The target was a DNA-packaging protein from Riemerella, possibly a single domain of it.

Target sequence: MRISKQLKEKLRPDKIKSALCLELDISRSTLNRWLSKENDKIANLIVIDAINKITGLTQEEIFEKKQK

Starting minibinder sequence: SRKREARRLKRRIRRLLRQLEALVAAGKEGSPEAKAVQRRIRRAMRRLARVIETRLARRIGRHLAKNPDLDASLLRRLFVRLEAQ

In silico complex, binder last:
Amino acid sequence: MRISKQLKEKLRPDKIKSALCLELDISRSTLNRWLSKENDKIANLIVIDAINKITGLTQEEIFEKKQK
Amino acid sequence: SRKREARRLKRRIRRLLRQLEALVAAGKEGSPEAKAVQRRIRRAMRRLARVIETRLARRIGRHLAKNPDLDASLLRRLFVRLEAQ
Repeated sequence: MRISKQLKEKLRPDKIKSALCLELDISRSTLNRWLSKENDKIANLIVIDAINKITGLTQEEIFEKKQK
Repeated sequence: SRKREARRLKRRIRRLLRQLEALVAAGKEGSPEAKAVQRRIRRAMRRLARVIETRLARRIGRHLAKNPDLDASLLRRLFVRLEAQ
């Protein structure tokens, strides 16, 4: 699954992306790897909850919507 | 003891976070009053992070040092992580 443009924009500030790293207790490079491609790590419920807590985005807002 | 200091710091940070959140709810985010409370929270959380001494607490402390203007929501999230250590 690919992340939405809305999530990319929310994570653009370094202090927000770093706060998400701290929430998940992962490195910056690990988070960047998860965000840069289709990746099942982002679809993990623990990760979705952390993104919600840091950015306020809902589960439906985190992922790119596919038409079909 | 370190445990007593950590408990005192946690109580102080909780009180300050409630103050900041009330100021935000009153539309005073960014006011001089809210900024003063933010600075106090940041300093107290940096001190708490030094008392806890875990790897995650040290990372949080460095993040707080680098980011003097974290908003109420981010300060709350970092405090929750520190409190769990």

All structures and binding effects described here came from computation, and none was measured in an experiment.

## Step 1: R59N

The swap R59N, in the binder's third helix, left predicted affinity far lower than that of the starting design. R59 had rested against target L22, formed a salt bridge with target D25 and hydrogen-bonded to the backbone of target I26. With asparagine, no reliable binding pose emerged. The shorter, neutral side chain probably could replace neither arginine's reach nor its charge.

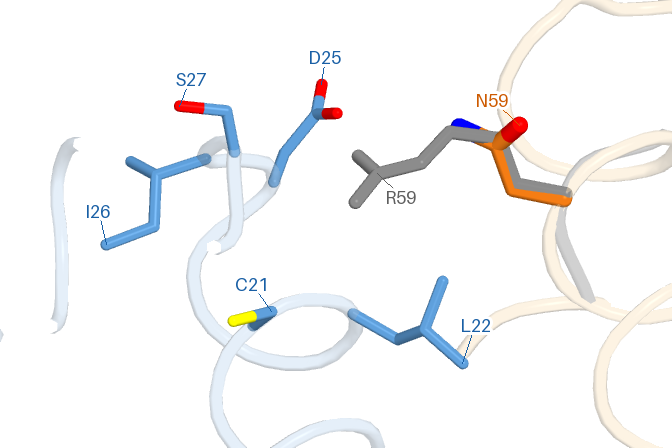
R59N overlaid on the earlier pose, with the old side chain gray, the new one orange, and target C21, L22, D25, I26 and S27 blue. Here and below, any dashes link polar atoms that lie close in one sampled model; the description keeps to bonds found in a majority of the models.

## Step 2: S73D

Predicted affinity also fell far below the starting level with S73D, in the fourth helix. The serine had no consistent contact with the target, yet the aspartate variant could not be placed with confidence. Lost contacts did not explain this. Aspartate is poorly suited to the middle of a helix and adds a charge, either of which might have mattered.

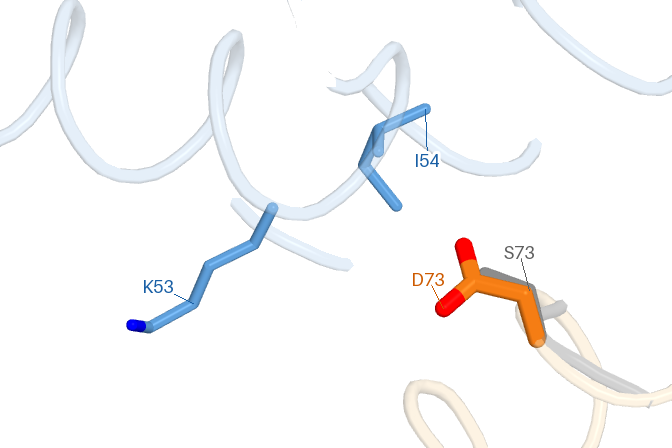
S73D overlaid on the earlier pose, with target K53 and I54.

## Step 3: R77Q

R77Q gave much lower predicted affinity than the starting design. From the fourth helix, R77 had made a salt bridge with target E23 and lain against target K53 and I54. Glutamine removed a positive charge close to that of K53, but it also gave up the salt bridge, and the pose became uncertain. The attraction and packing of arginine apparently outweighed any repulsion.

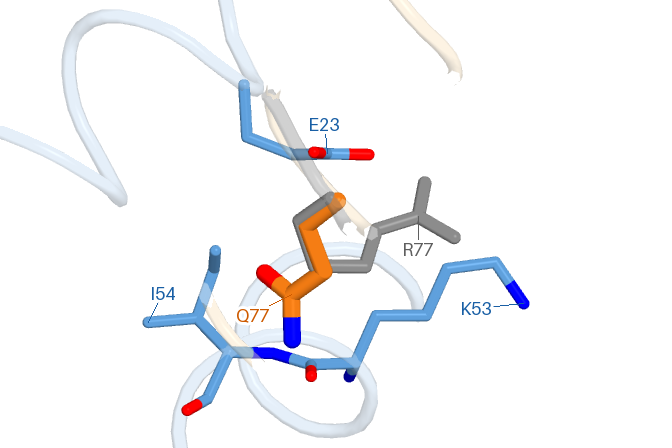
R77Q on the earlier pose, beside target E23, K53 and I54.

## Step 4: R81V

With R81V, one turn farther along the fourth helix, predicted affinity was far lower than at the start. Arginine had leaned against target E23, whereas the valine variant had no dependable pose. A small hydrocarbon side chain offers neither charge nor hydrogen bonds to a glutamate, which may explain the loss.

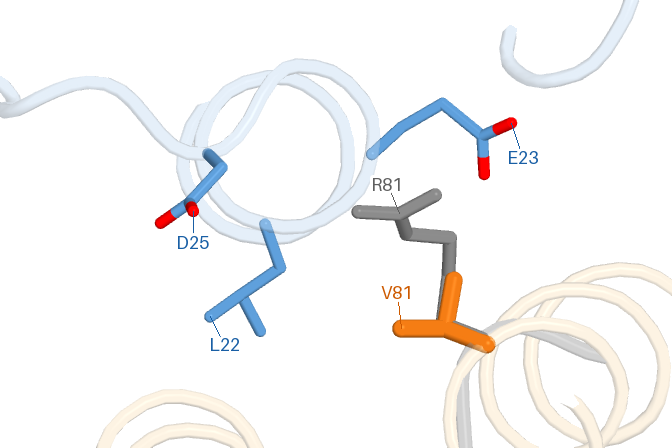
R81V on the earlier pose, with target L22, E23 and D25.

## Step 5: N67L

N67L, in the loop between the third and fourth helices, lowered predicted affinity sharply from the starting level. The asparagine had only grazed target K15, too little contact to explain why the leucine variant lacked a credible pose. Asparagine can adopt turn conformations that leucine disfavors, so the cost may have lain in the shape of the loop.

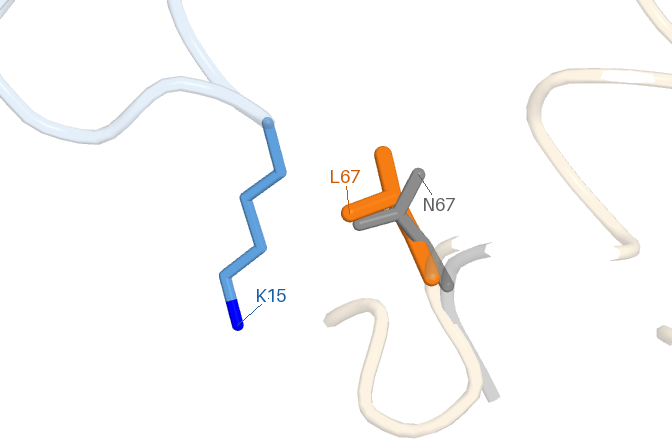
N67L superimposed on the earlier pose, near target K15.

## Step 6: R81T

The swap R81T produced far lower predicted affinity than the starting design. The arginine that had lain against target E23 was gone, and no clear binding mode remained. Threonine has roughly the shape of valine but carries a hydroxyl, so simply having a polar group at this position did not appear to be enough.

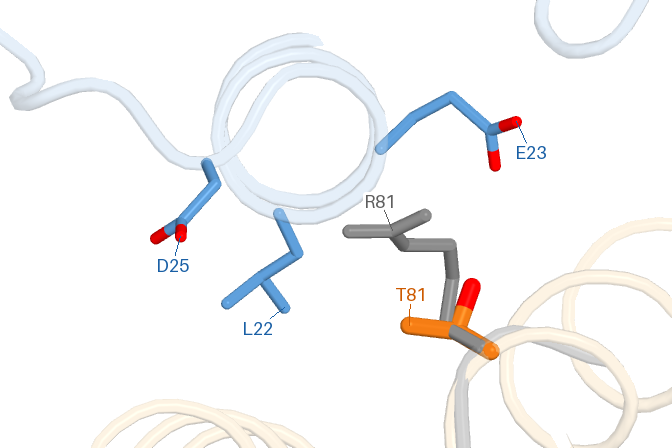
R81T overlaid on the earlier pose, beside target L22, E23 and D25.

## Step 7: L56R

Predicted affinity dropped far below that of the starting design with L56R, in the third helix. Leucine had sat against target D25, and although arginine could in principle pair with that aspartate, the variant had no trustworthy pose. The site may depend on compact nonpolar packing, particularly as binder R59 already supplied D25 with a positive partner.

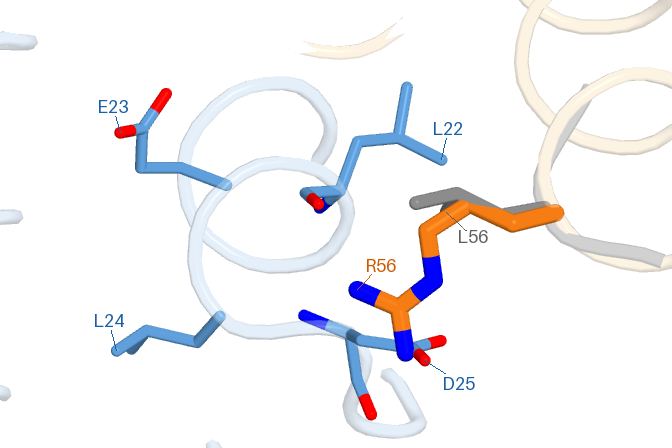
L56R on the earlier pose, with target L22, E23, L24 and D25.

## Step 8: R81I

R81I made predicted affinity much lower, and the starting sequence remained the best design so far. Arginine's contact with target E23 again gave way to an uncertain pose. Isoleucine, valine and threonine all branch close to the backbone, which can strain a helix, and none may have been able to present a suitable polar group to E23.

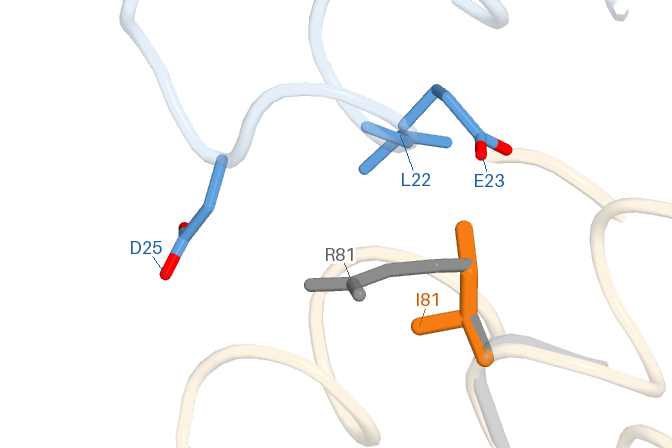
R81I superimposed on the earlier pose, near target L22, E23 and D25.

## Step 9: E53G

With E53G, predicted affinity was higher than at the start, and this variant became the best design so far. Binder position 53 lay in the loop before the third helix, and neither glutamate nor glycine kept up any contact with the target. The gain therefore seemed indirect. Glycine's flexibility may have let the helix settle more favorably, or removing a negative charge may have helped. E53G was carried forward.

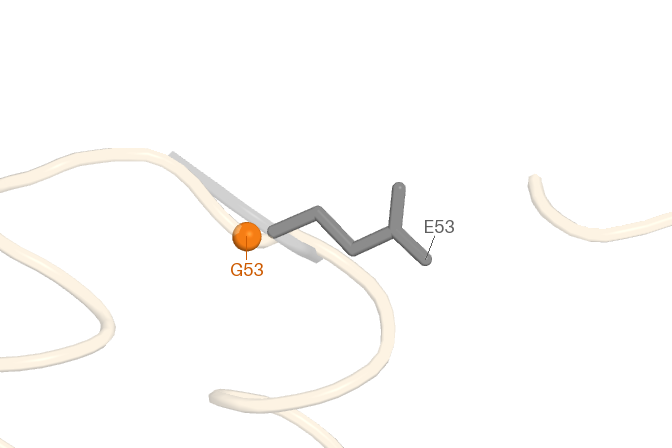
E53G, with no target residue close enough to be drawn.

## Step 10: R81A

Adding R81A to the E53G design gave far lower predicted affinity. In that design, R81 had lain against target E23 and also hydrogen-bonded to the backbone of target L22 and E23. The alanine variant could not be positioned reliably. Because alanine favors helices, helix strain alone was an unlikely explanation for the losses at this position, and a missing polar contact fitted them better.

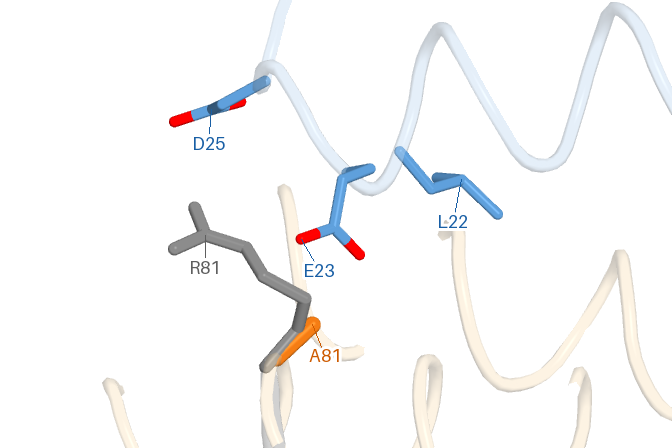
R81A on the earlier pose, beside target L22, E23 and D25.

## Step 11: N67I

Relative to the E53G design, N67I lowered predicted affinity greatly. The loop asparagine had still made only glancing contact with target K15, and isoleucine left the pose unresolved. Leucine and isoleucine had thus fared alike, suggesting that the loop needed asparagine's polarity or backbone preferences, although the contacts did not establish a cause.

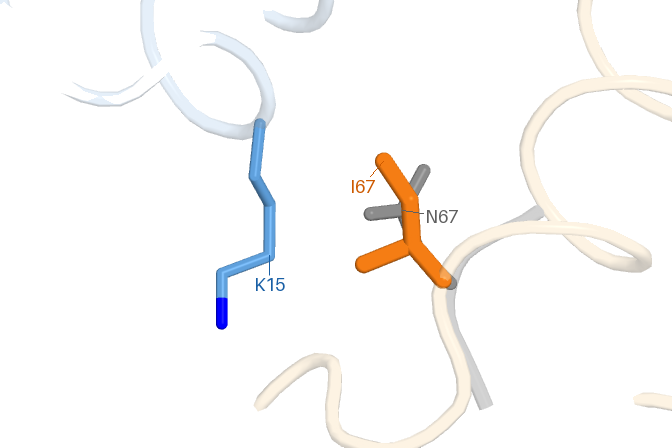
N67I overlaid on the earlier pose, with target K15.

## Step 12: S73E

Predicted affinity was far lower with S73E than with E53G alone. The serine had just brushed target K53, but placing a glutamate near that lysine yielded no convincing pose. Glutamate suits helices better than aspartate, so their shared negative charge or greater size than serine became the likelier explanation. A nearby opposite charge did not guarantee a useful salt bridge.

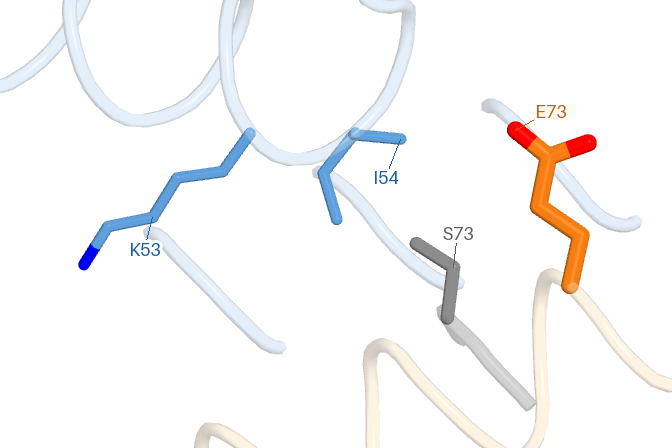
S73E, shown with target K53 and I54.

## Step 13: R81N

R81N raised predicted affinity above that of the E53G design, making E53G+R81N the best design so far. Arginine's packing on target E23 and its hydrogen bonds to the backbone of target L22 and E23 were replaced by a hydrogen bond from asparagine to E23.

Neither length nor positive charge was therefore essential here. A well-placed hydrogen-bond donor seemed to matter more: valine, isoleucine and alanine have none in their side chains, and threonine's hydroxyl may have lacked the reach or orientation of the amide.

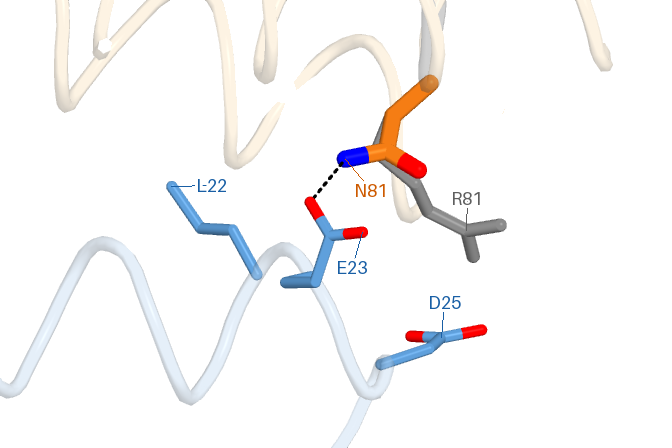
R81N, shown with target L22, E23 and D25.

## Step 14: R59I

On the E53G+R81N background, R59I led to much lower predicted affinity. R59 had retained its contact with target L22, its salt bridge to target D25 and its hydrogen bond to the backbone of target I26. Isoleucine could at most have supplied the nonpolar part of that role, and the lack of a reliable pose suggested that this was insufficient.

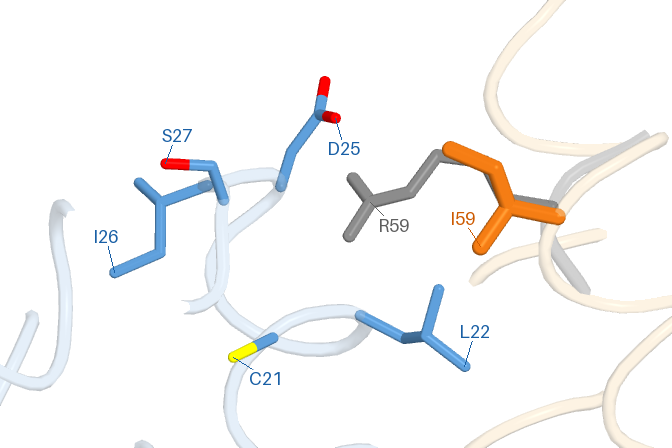
R59I on the earlier pose, with target C21, L22, D25, I26 and S27.

## Step 15: Q19E

Q19E left predicted affinity essentially unchanged from the best design so far. The position lay in the binder's first helix, where neither glutamine nor glutamate had lasting contact with the target. The added charge was presumably too remote to matter, and the swap was not kept.

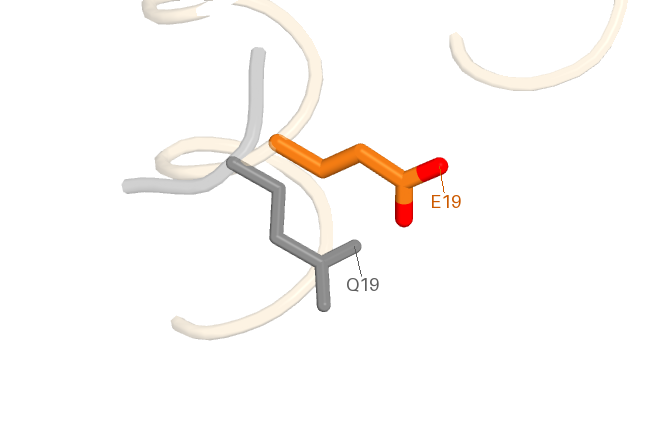
Q19E, with no target residue near enough to show.

## Step 16: D69N

With D69N, predicted affinity fell far below that of E53G+R81N. D69, in the loop joining the third and fourth helices, had formed a salt bridge with target K15, and the asparagine variant had no well-defined pose. Since asparagine keeps nearly the same size and shape, the result pointed to the negative charge as the important feature.

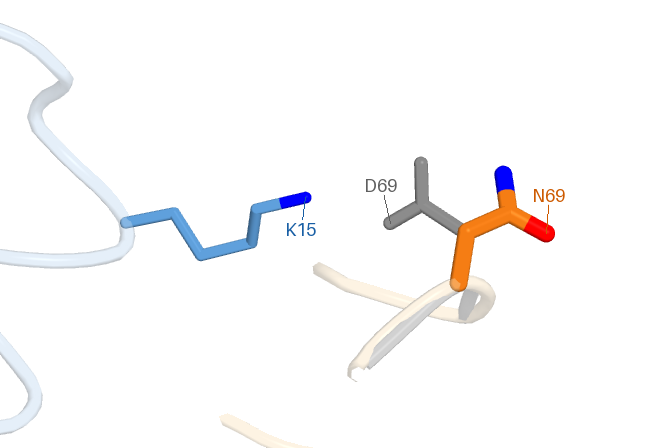
D69N superimposed on the earlier pose, beside target K15.

## Step 17: R59K

R59K gave lower predicted affinity than the best design so far, a milder loss than with asparagine or isoleucine. Lysine stayed against target L22 but lost the salt bridge to target D25 and the hydrogen bond to the backbone of target I26. Elsewhere, binder L70 lost contact with target K15. A long, positive side chain seemed to fill part of the role, while the polar contacts probably required arginine's broad guanidinium group.

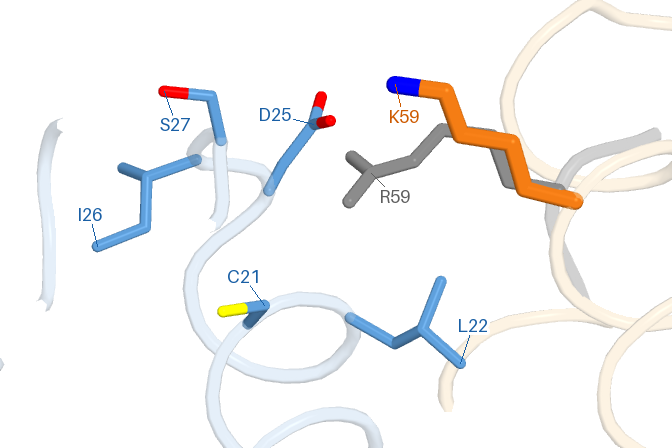
R59K, shown with target C21, L22, D25, I26 and S27.

## Step 18: F79L

Predicted affinity was higher once F79L was added, and E53G+R81N+F79L became the best design so far. Neither phenylalanine nor leucine at this fourth-helix position consistently touched the target. Binder L70 also lost its contact with target K15, as did binder L78 with target L22, so the contacts did not account for the gain. The smaller side chain may have altered how the helix sat within the binder.

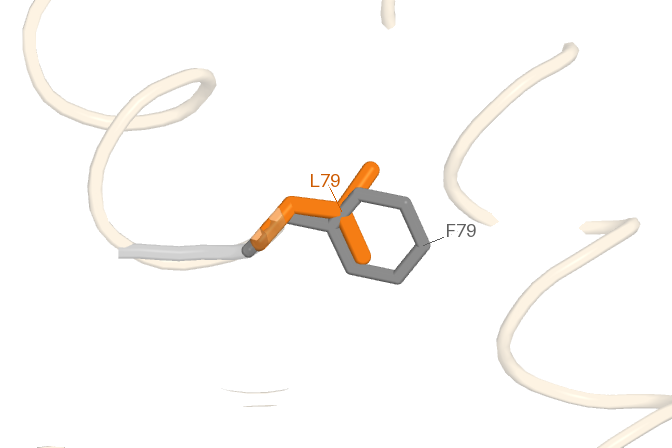
F79L, with no target residue close enough to appear.

## Step 19: L74F

L74F lowered predicted affinity steeply compared with E53G+R81N+F79L and was discarded. From the fourth helix, L74 had made a hydrophobic contact with target I54, while the phenylalanine variant could not be placed with any certainty. Both residues are nonpolar, so the larger, rigid ring was probably a poor fit for the available space.

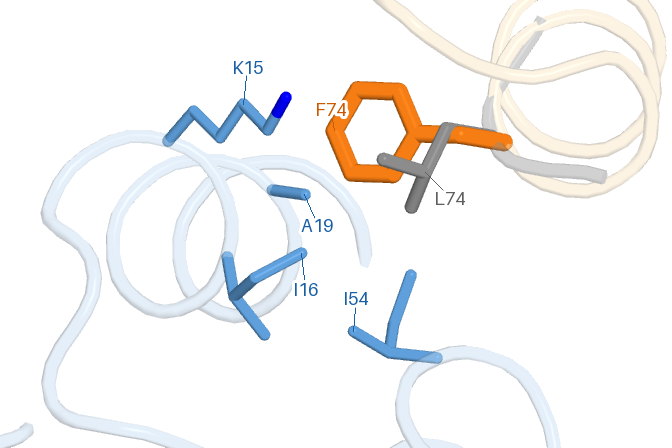
L74F on the earlier pose, with target K15, I16, A19 and I54.

## The resulting design and the target's preferences

The best design overall was E53G+F79L+R81N, with far higher predicted affinity than the start and a confidently modelled interface.

Final sequence: SRKREARRLKRRIRRLLRQLEALVAAGKEGSPEAKAVQRRIRRAMRRLARVIGTRLARRIGRHLAKNPDLDASLLRRLLVNLEAQ

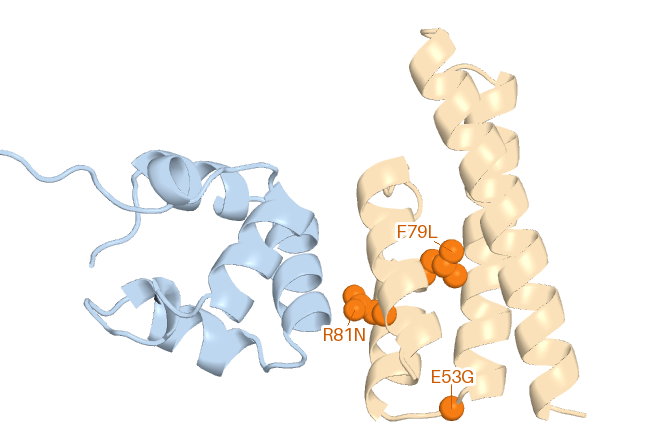
The whole final complex, with the target pale blue, the binder pale orange and the side chains that differ from the start as orange spheres.

The predictions favored a binder that surrounded target L22 with packing contacts and matched the charges nearby. Binder L56, R59, I60 and H63 all met L22, with H63 also lying against target K15 and S18, while binder L74 and R77 covered target I54. The best-supported charge pairs were binder R59 with target D25, binder D69 with target K15, and binder R77 with target E23. At position 59, only arginine among the residues tried was seen to reach the backbone of target I26. Binder K66 paired with target D14 in the final model, but like I60 and H63 it was never varied.

Elsewhere on the binder, the predictions preferred leucine at 56 and 74, and a side chain able to hydrogen-bond to target E23 at 81, where asparagine outperformed arginine. Glycine at 53 and leucine at 79 helped without steady contacts of their own. The changes to avoid, by these predictions, were neutralizing the tested salt bridges, putting arginine at 56 or phenylalanine at 74, placing acidic residues at 73 or branched hydrophobic ones at 67, and using alanine, valine, isoleucine or threonine at 81.